User: The target is an HTH arsR-type domain-containing protein from Archaeoglobales.

Target sequence: MIICRKYFMEILLLLDESPMSFNELARVLKAYPDTLTRRLKEMKNAGLITDSRREGKLRYELTEKGRKAAKLVKDLRRILDELNEVIQE

Starting nanobody, numbered sequentially: DVQLVESGGGVVQPGGSLRLSCVASGYSSYLPIMGWYRQAPGKEREKVAHIIDDRFTNYADSAKGRFTISRDESKNTVYLQMNSLRPEDTAAYYCRAYNLEYAREYWGQGTLVTVSS

Predicted starting complex, target first:
């Protein structure tokens, strides 16, 4: 399942914050370039992200489908945080 | 939990400068994105600038060329150097941090900047 692959959820969350270049994503994720390249291609093919050009620079950004997915990932992370709080009581 | 404390706001004349500081504390995980937002009376809160790690900066059009965001080596403190201030920069300025691990944002309580002649 693509949702379990490295960087998948984090890329959605980061692009929900701002359009980002490859180098920005790689820096934040501390990602291996080959793995990040492969993930971005898969997510683009799944219709979750697209290229955009701003001020002559290529950046990734979420599609409408990608924004819906990012919202679900936020909800999931919130639920996991709540579960961790219960476990640590 | 993450706490953000802003300082450096005040009253200045048009053309003046201010440097805002935001100190993050109480966190155990990486805060990859920190930034500044502002809200003028009667308006919606808007982004001014953000910094990714200590390196990639992004600015709103209204801030380009006048404001500079930076982050210290410890990455606990983010700054906004505001030059050539104008009356329309009058607003409450809020520090924001994003925790990627938990997908949570954190806000400071704000610092007031007033630019008036």
């Amino acid at each position: 399942m693509i949702i379990c692959r490295k960087y998948f959820m984090e890329i959605l969350l980061l692009l929900d914050e701002s359009p980002m270049s490859f180098n920005e994503l790689a820096r934040v994720l501390k990602a291996y370039p080959d793995t990040l390249t492969r993930r971005l291609k898969e997510m683009k093919n799944a219709g979750l992200i697209t290229d955009s050009r701003r001020e002559g620079k290529l950046r990734y950004e979420l599609t409408e489908k990608g924004r819906k997915a990012a919202k679900l990932v936020k909800d999931l992370r919130r639920i996991l945080d709540e579960l961790n709080e219960v476990i640590q009581e | 939990d993450v706490q953000l404390v802003e300082s450096g706001g005040g009253v200045v004349q048009p053309g003046g400068s201010l440097r805002l500081s935001c100190v993050a504390s109480g966190y155990s995980s990486y805060l990859p994105i920190m930034g500044w937002y502002r809200q003028a009376p009667g308006k919606e809160r808007e982004k001014v600038a953000h910094i990714i790690d200590d390196r990639f900066t992004n600015y709103a059009d209204s801030a380009k060329g006048r404001f500079t965001i930076s982050r210290d080596e410890s990455k606990n403190t983010v700054y906004l150097q505001m030059n050539s201030l104008r009356p329309e920069d009058t607003a409450a300025y809020y520090c924001r941090a994003y925790n990627l691990e938990y997908a949570r944002e954190y806000w400071g309580q704000g610092t007031l900047v007033t630019v008036s002649s």

Expert: Every structure and effect described here is a computed prediction, not a measurement.

User: What does D53L+Y98F+Y102R+A103I do? In the binder, Asp53 forms a salt bridge with target Arg27, Tyr98 lies against target Glu17, Tyr102 against target Asp81, and Ala103 against target Leu13 and Arg77.

Expert: The modelled interaction is essentially unchanged, so the starting design remains the template. Leu53 trades the salt bridge for packing against target Arg27 and Val28, Phe98 keeps Glu17, Arg102 only grazes Arg77, and Ile103 adds Lys74. Gains and losses may cancel.

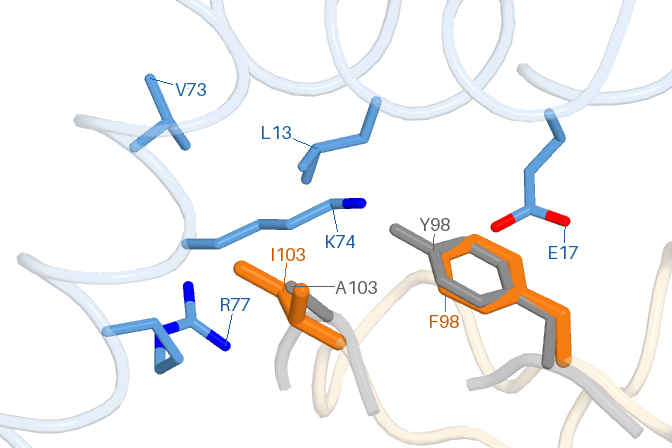
A103I and Y98F near target Leu13, Glu17, Lys74 and Arg77, with old side chains gray, new ones orange and target residues blue. Each close-up shows one of several predicted models, with close polar atoms joined by dashes; some don't hold up in repeat predictions, and the text doesn't count them.

User: And I52E+R55Q+F56N? In CDR2, Ile52 touches target Met20 and Glu24, Arg55 sits near like-charged Arg27, and Phe56 covers Asn23, Glu24 and Arg27.

Expert: The modelled interaction gets much weaker, and no reliable pose emerges. Losing two hydrophobic side chains while putting an acid near target Glu24 is a plausible cause.

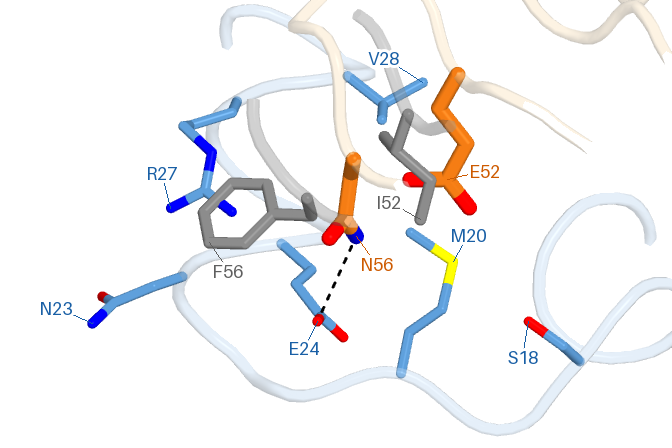
I52E and F56N beside target Met20, Asn23, Glu24 and Arg27.

User: What about F56M+Y98R+Y102K+R104K? Besides the Phe56 and Tyr98 contacts, this involves target Asp81, which Tyr102 touches and Arg104 pairs with.

Expert: This variant weakens the modelled interaction. Met56 meets target Met20 and Glu24 but leaves Asn23 and Arg27. Arg98 pairs with Glu17 yet approaches positive Lys74, and although Lys102 touches Asp81, Lys104 loses the salt bridge. Any of these costs could contribute.

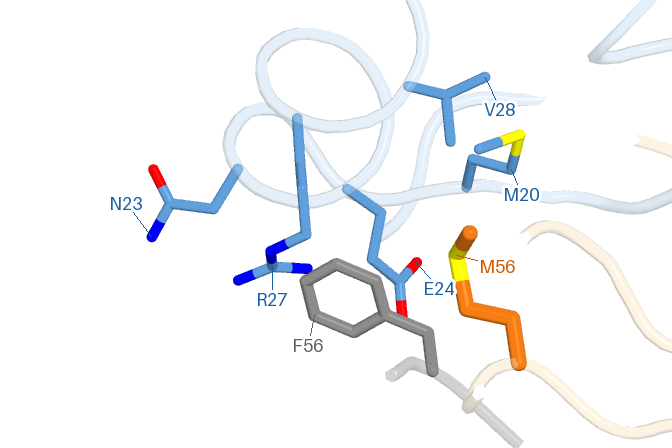
F56M with target Met20, Asn23, Glu24 and Arg27.

User: How does H50Y+I52N+F56N+Y102K fare? His50 brushes target Ser18, Ile52 and Phe56 share Glu24, and Tyr102 rests on Asp81.

Expert: The modelled interaction is far weaker, again without a trustworthy pose. Both variants that make binder positions 52 and 56 small or polar lose the pose, suggesting this patch needs hydrophobic cover.

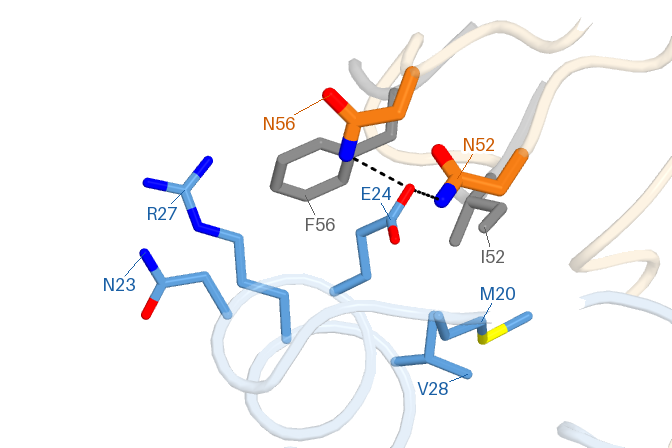
F56N and I52N near target Met20, Glu24 and Arg27.

User: What happens with R55E+Y98F+Y102R? Arg55 is close to target Arg27, while the tyrosines contact Glu17 and Asp81.

Expert: The modelled interaction gets stronger, and this becomes the template. Binder Glu55 forms a salt bridge with target Arg27, Phe98 stays on Glu17, and Arg102 skims Arg77 and Asp81. Turning repulsion into attraction is the likeliest reason, since the other two mutations also appeared in a neutral variant.

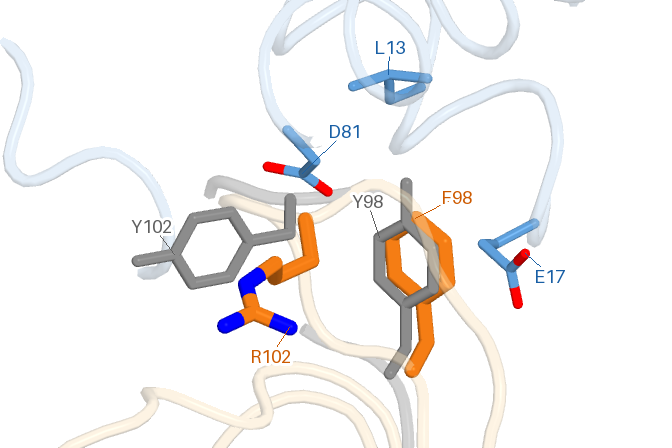
Y98F and Y102R with target Leu13, Glu17 and Asp81.

User: On that template, what about N58P+R96K+L100Y+R102Q? Asn58 grazes target Arg59. In CDR3, Arg96 pairs with Glu17, Arg102 makes little contact, and Leu100 nestles against Glu10, Leu13 and Leu14, with a backbone hydrogen bond to Arg77.

Expert: The modelled interaction weakens sharply. Lys96 keeps the salt bridge, while Pro58 and Gln102 hardly engage. Tyr100 reaches target Val28 but gives up Leu13 and Arg77, and binder residues 32 and 33 lose packing. The larger ring may displace the neighbouring loop.

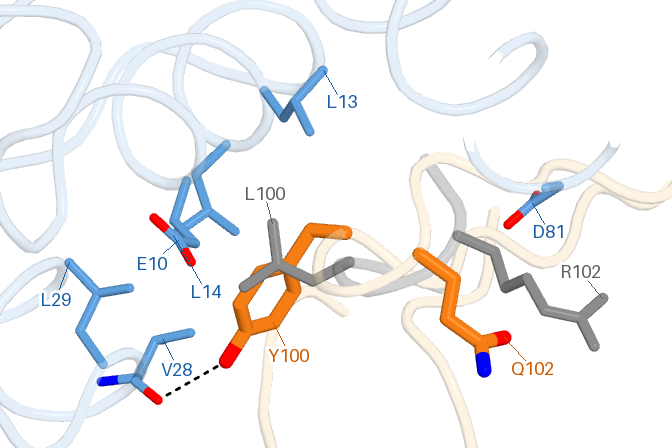
L100Y and R102Q with target Glu10, Leu13, Leu14, Val28 and Asp81.

User: And H50L+F56W+L100I? His50 is at the edge of target Ser18, Phe56 lies on Glu24 and Arg27, and Leu100 sits by Leu13 and Leu14.

Expert: A much weaker modelled interaction results. Leu50 makes only glancing contact, and Trp56 loses target Arg27. Ile100 retains leucine's packing partners but not the bond to Arg77. Shape may matter as well as hydrophobicity.

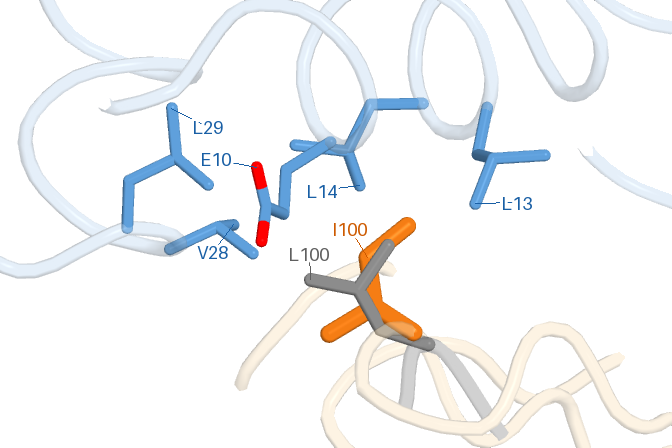
L100I against target Glu10, Leu13 and Leu14.

User: What does D53E+R96K+F98L+L100T do? Asp53 pairs with target Arg27, Arg96 and Phe98 both engage Glu17, and Leu100 contacts Glu10, Leu13 and Leu14.

Expert: It greatly weakens the modelled interaction. Glu53 touches target Arg27 without a salt bridge, though Lys96 keeps its own. Leu98 leaves Glu17, and Thr100 touches only Leu14 and Val28. The smaller CDR3 side chains probably cover this helix poorly.

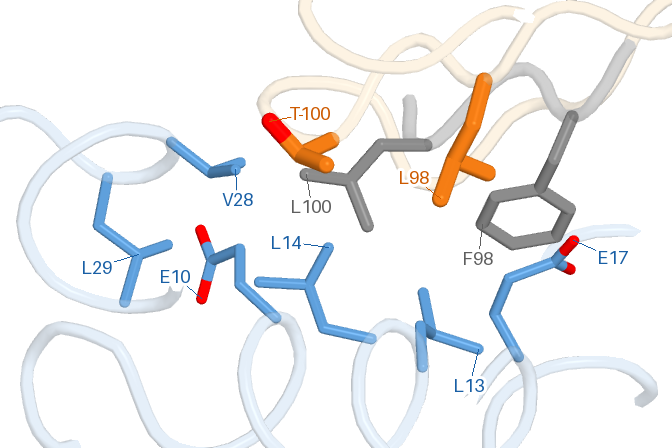
L100T and F98L near target Leu13, Leu14, Glu17 and Val28.

User: How about I33V+F98G+L100F+R102S? Ile33 in CDR1 touches target Glu17 and Met20, Phe98 shares Glu17, Leu100 lies by Leu13, and Arg102 skims Arg77 and Asp81.

Expert: The modelled interaction gets weaker. Val33 keeps only target Glu17, Gly98 has no lasting contact, and Ser102 contributes little. Phe100 shifts from Leu13 toward Val28 and Leu29, and binder Asp53 loses Arg27. The new packing apparently fails to compensate.

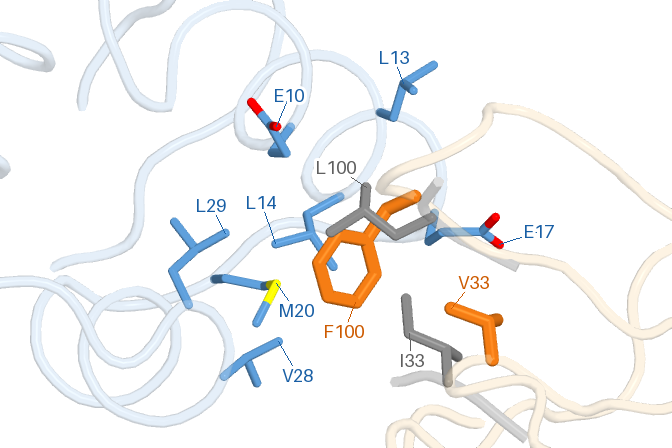
L100F and I33V with target Leu13, Leu14, Glu17, Met20 and Leu29.

User: And D53H+F56Y+F98Y+L100H? Asp53 and Phe56 both contact target Arg27, Phe98 contacts Glu17, and Leu100 contacts Glu10, Leu13 and Leu14.

Expert: The modelled interaction holds about level, and the template stays. His53 hydrogen-bonds to the backbone of target Arg27, Tyr56 adds Asn23, and Tyr98 keeps Glu17. His100 swaps Leu13 for Val28, while binder Arg102 gains a salt bridge with target Asp81. Replacing Leu100 is therefore tolerable here, perhaps through compensation.

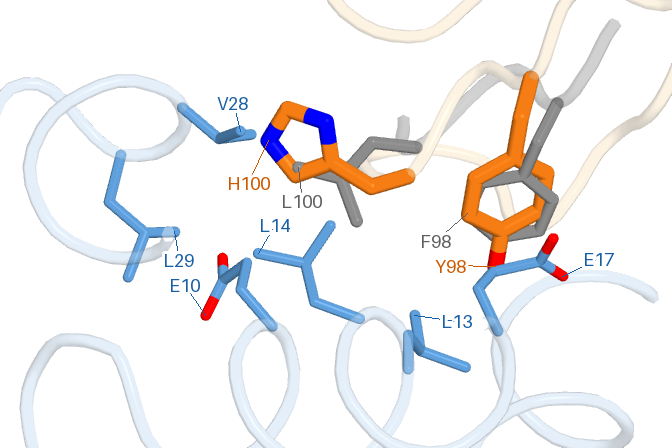
L100H and F98Y near target Glu10, Leu14, Glu17 and Val28.

User: What about Y30G+F56Y+E101D+A103L? Tyr30 touches target Val28, Phe56 covers Glu24 and Arg27, Glu101 has a backbone hydrogen bond to Arg77, and Ala103 fits against Leu13, Lys74 and Arg77.

Expert: The modelled interaction becomes far weaker. Tyr56 keeps its partners, but Gly30 and Asp101 make no stable contact. Leu103 bonds to target Arg77 and reaches Met9 and Glu10, while binder Ile33 and Phe98 leave Glu17. Leucine may push the binder out of position.

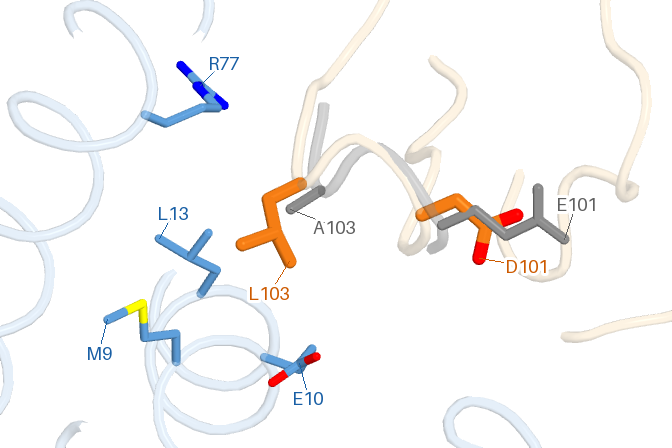
A103L and E101D near target Met9, Glu10, Leu13 and Arg77, with the old binder overlaid on the new pose.

User: And D54S+F56Y+N58H+A103L? Asp54 brushes target Arg27 and Asn58 brushes Arg59, with Phe56 and Ala103 placed as before.

Expert: Here too the modelled interaction weakens greatly. Ser54 loses contact, Tyr56 holds, and His58 hydrogen-bonds to target Glu24. Leu103 reaches Glu10, and binder Leu100 loses Leu13, Leu14 and Arg77. Both Leu103 variants disturb CDR3, although isoleucine was tolerated earlier, so the problem may be shape more than size.

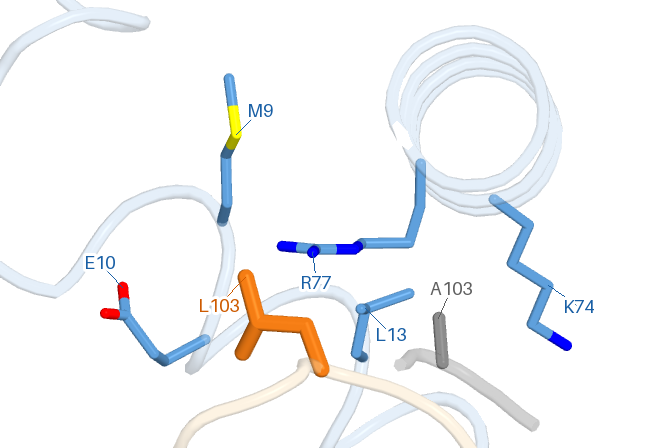
A103L with target Glu10, Leu13, Lys74 and Arg77.

User: What does L31I+P32V+D53L+F56Y do? Leu31 has no regular partner, Pro32 touches target Leu14 and Val28, Asp53 pairs with Arg27, and Phe56 covers Glu24 and Arg27.

Expert: It makes the modelled interaction stronger and becomes the template. Ile31 stays uninvolved, Val32 keeps target Val28, Tyr56 retains both partners, and Leu53 lies across Arg27 and Val28. With binder Glu55 already supplying a countercharge, hydrophobic packing may suit position 53, though no mutation is isolated.

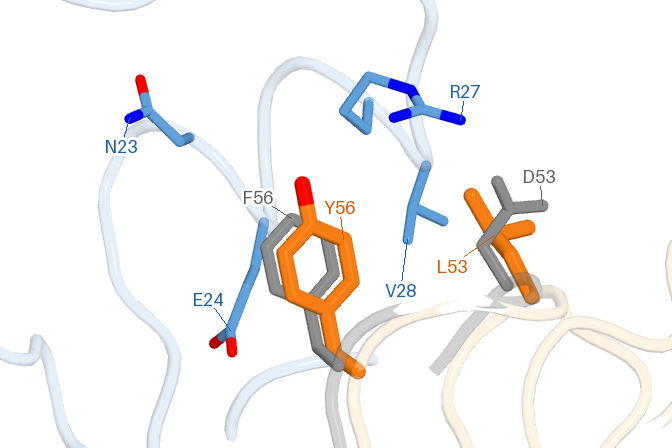
F56Y and D53L beside target Glu24, Arg27 and Val28.

User: How does Y30G+N58H+E101N+E105G compare? Of these, only Glu101 now has a persistent contact, its backbone bond to target Arg77.

Expert: The modelled interaction gets stronger, so all four carry forward into the template. Asn101 keeps that bond, His58 hydrogen-bonds to target Glu24, and neither glycine engages. Binder His50 also bonds to target Ser18, Ile52 regains Glu24, and Phe98 reaches Leu13. These additions may explain the gain, but Y30G and N58H each appeared in a much weaker variant, so context matters.

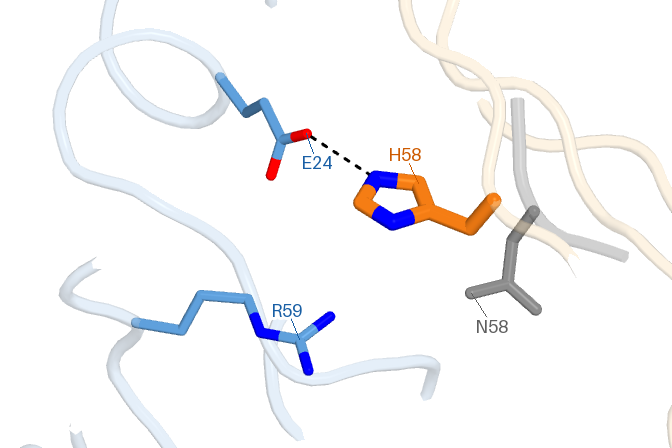
N58H with target Glu24 and Arg59.

User: What about E55I+L100F+R102Y? Binder Glu55 pairs with target Arg27, Leu100 contacts Glu10, Leu13 and Leu14, and Arg102 skims Arg77 and Asp81.

Expert: The modelled interaction is much weaker. Ile55 cannot form the salt bridge, Phe100 exchanges target Leu13 for Leu29, and Tyr102 remains peripheral. The lost charge pair and altered packing probably both contribute.

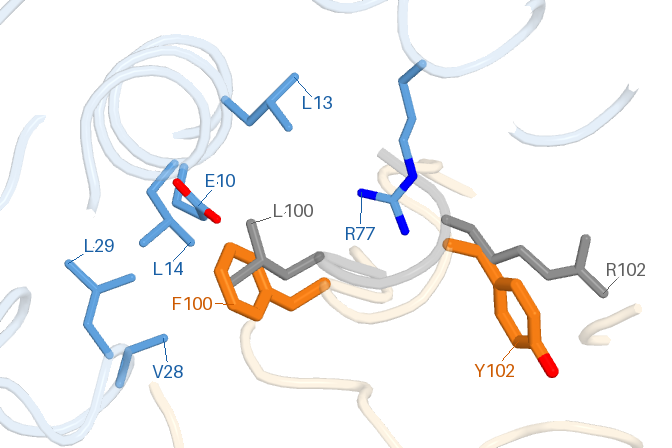
L100F and R102Y near target Leu13, Leu14, Leu29 and Arg77.

User: And I33H+Y56L+R96T+L100Y? Ile33 touches target Glu17, Arg96 pairs with it, Tyr56 covers Glu24 and Arg27, and Leu100 sits against Glu10, Leu13 and Leu14.

Expert: This gives a far weaker modelled interaction. His33 adds target Leu14 and a hydrogen bond to Ser18, but Thr96 loses the salt bridge, Leu56 leaves Arg27, and Tyr100 moves from Leu13 toward Val28 and Leu29. The losses likely outweigh the additions.

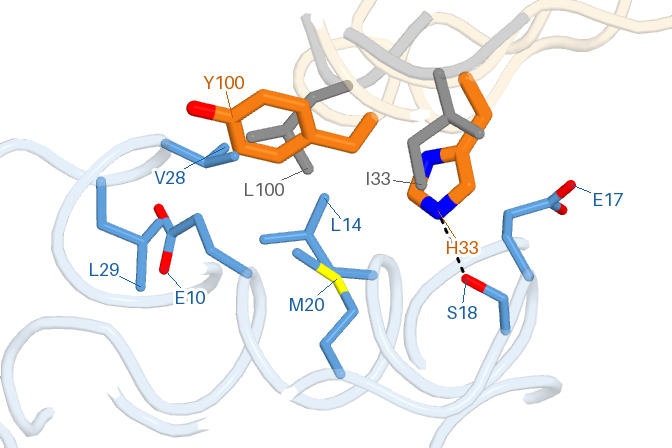
L100Y and I33H with target Leu14, Glu17, Ser18, Val28 and Leu29.

User: Which design is best overall?

Expert: The template built from R55E+Y98F+Y102R, then L31I+P32V+D53L+F56Y, then Y30G+N58H+E101N+E105G. Its modelled interaction is far stronger than the starting design's, and the interface is predicted with confidence.

Final sequence: DVQLVESGGGVVQPGGSLRLSCVASGYSSGIVIMGWYRQAPGKEREKVAHIILDEYTHYADSAKGRFTISRDESKNTVYLQMNSLRPEDTAAYYCRAFNLNRARGYWGQGTLVTVSS

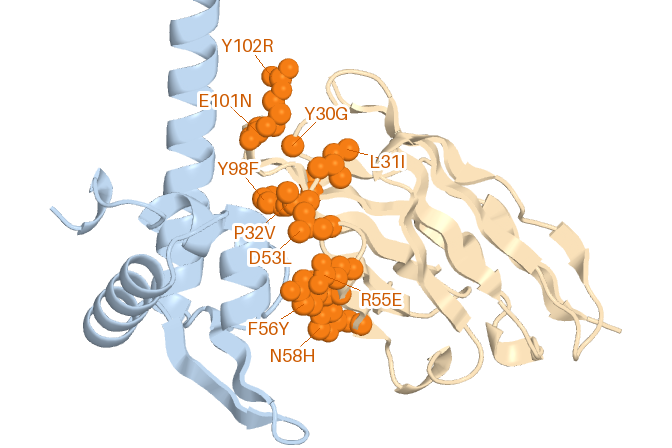
The whole final complex, with the target pale blue, the binder pale orange and side chains that differ from the start as orange spheres.

User: What does this target want from a binder?

Expert: The predictions favor hydrophobic packing supported by complementary charges, though mutations always came in groups, so individual roles are inferred.

Around target Met20, Glu24, Arg27 and Val28, they favor aliphatic side chains at binder positions 32, 52 and 53, tyrosine or phenylalanine at 56, and an acid at 55 to pair with Arg27. Binder His50 and His58 supply hydrogen bonds to target Ser18 and Glu24.

Along target Glu10, Leu13, Leu14 and Glu17, they favor binder Ile33, Arg96 for the salt bridge, an aromatic ring at 98, Leu100 and a compact Ala103, with the backbone at 101 bonded to target Arg77.

They argue against a positive charge facing target Arg27, making binder positions 52 and 56 polar together, shrinking 98, and leucine at 103. Every variant replacing Leu100 has a weaker modelled interaction except the one with histidine, which only breaks even.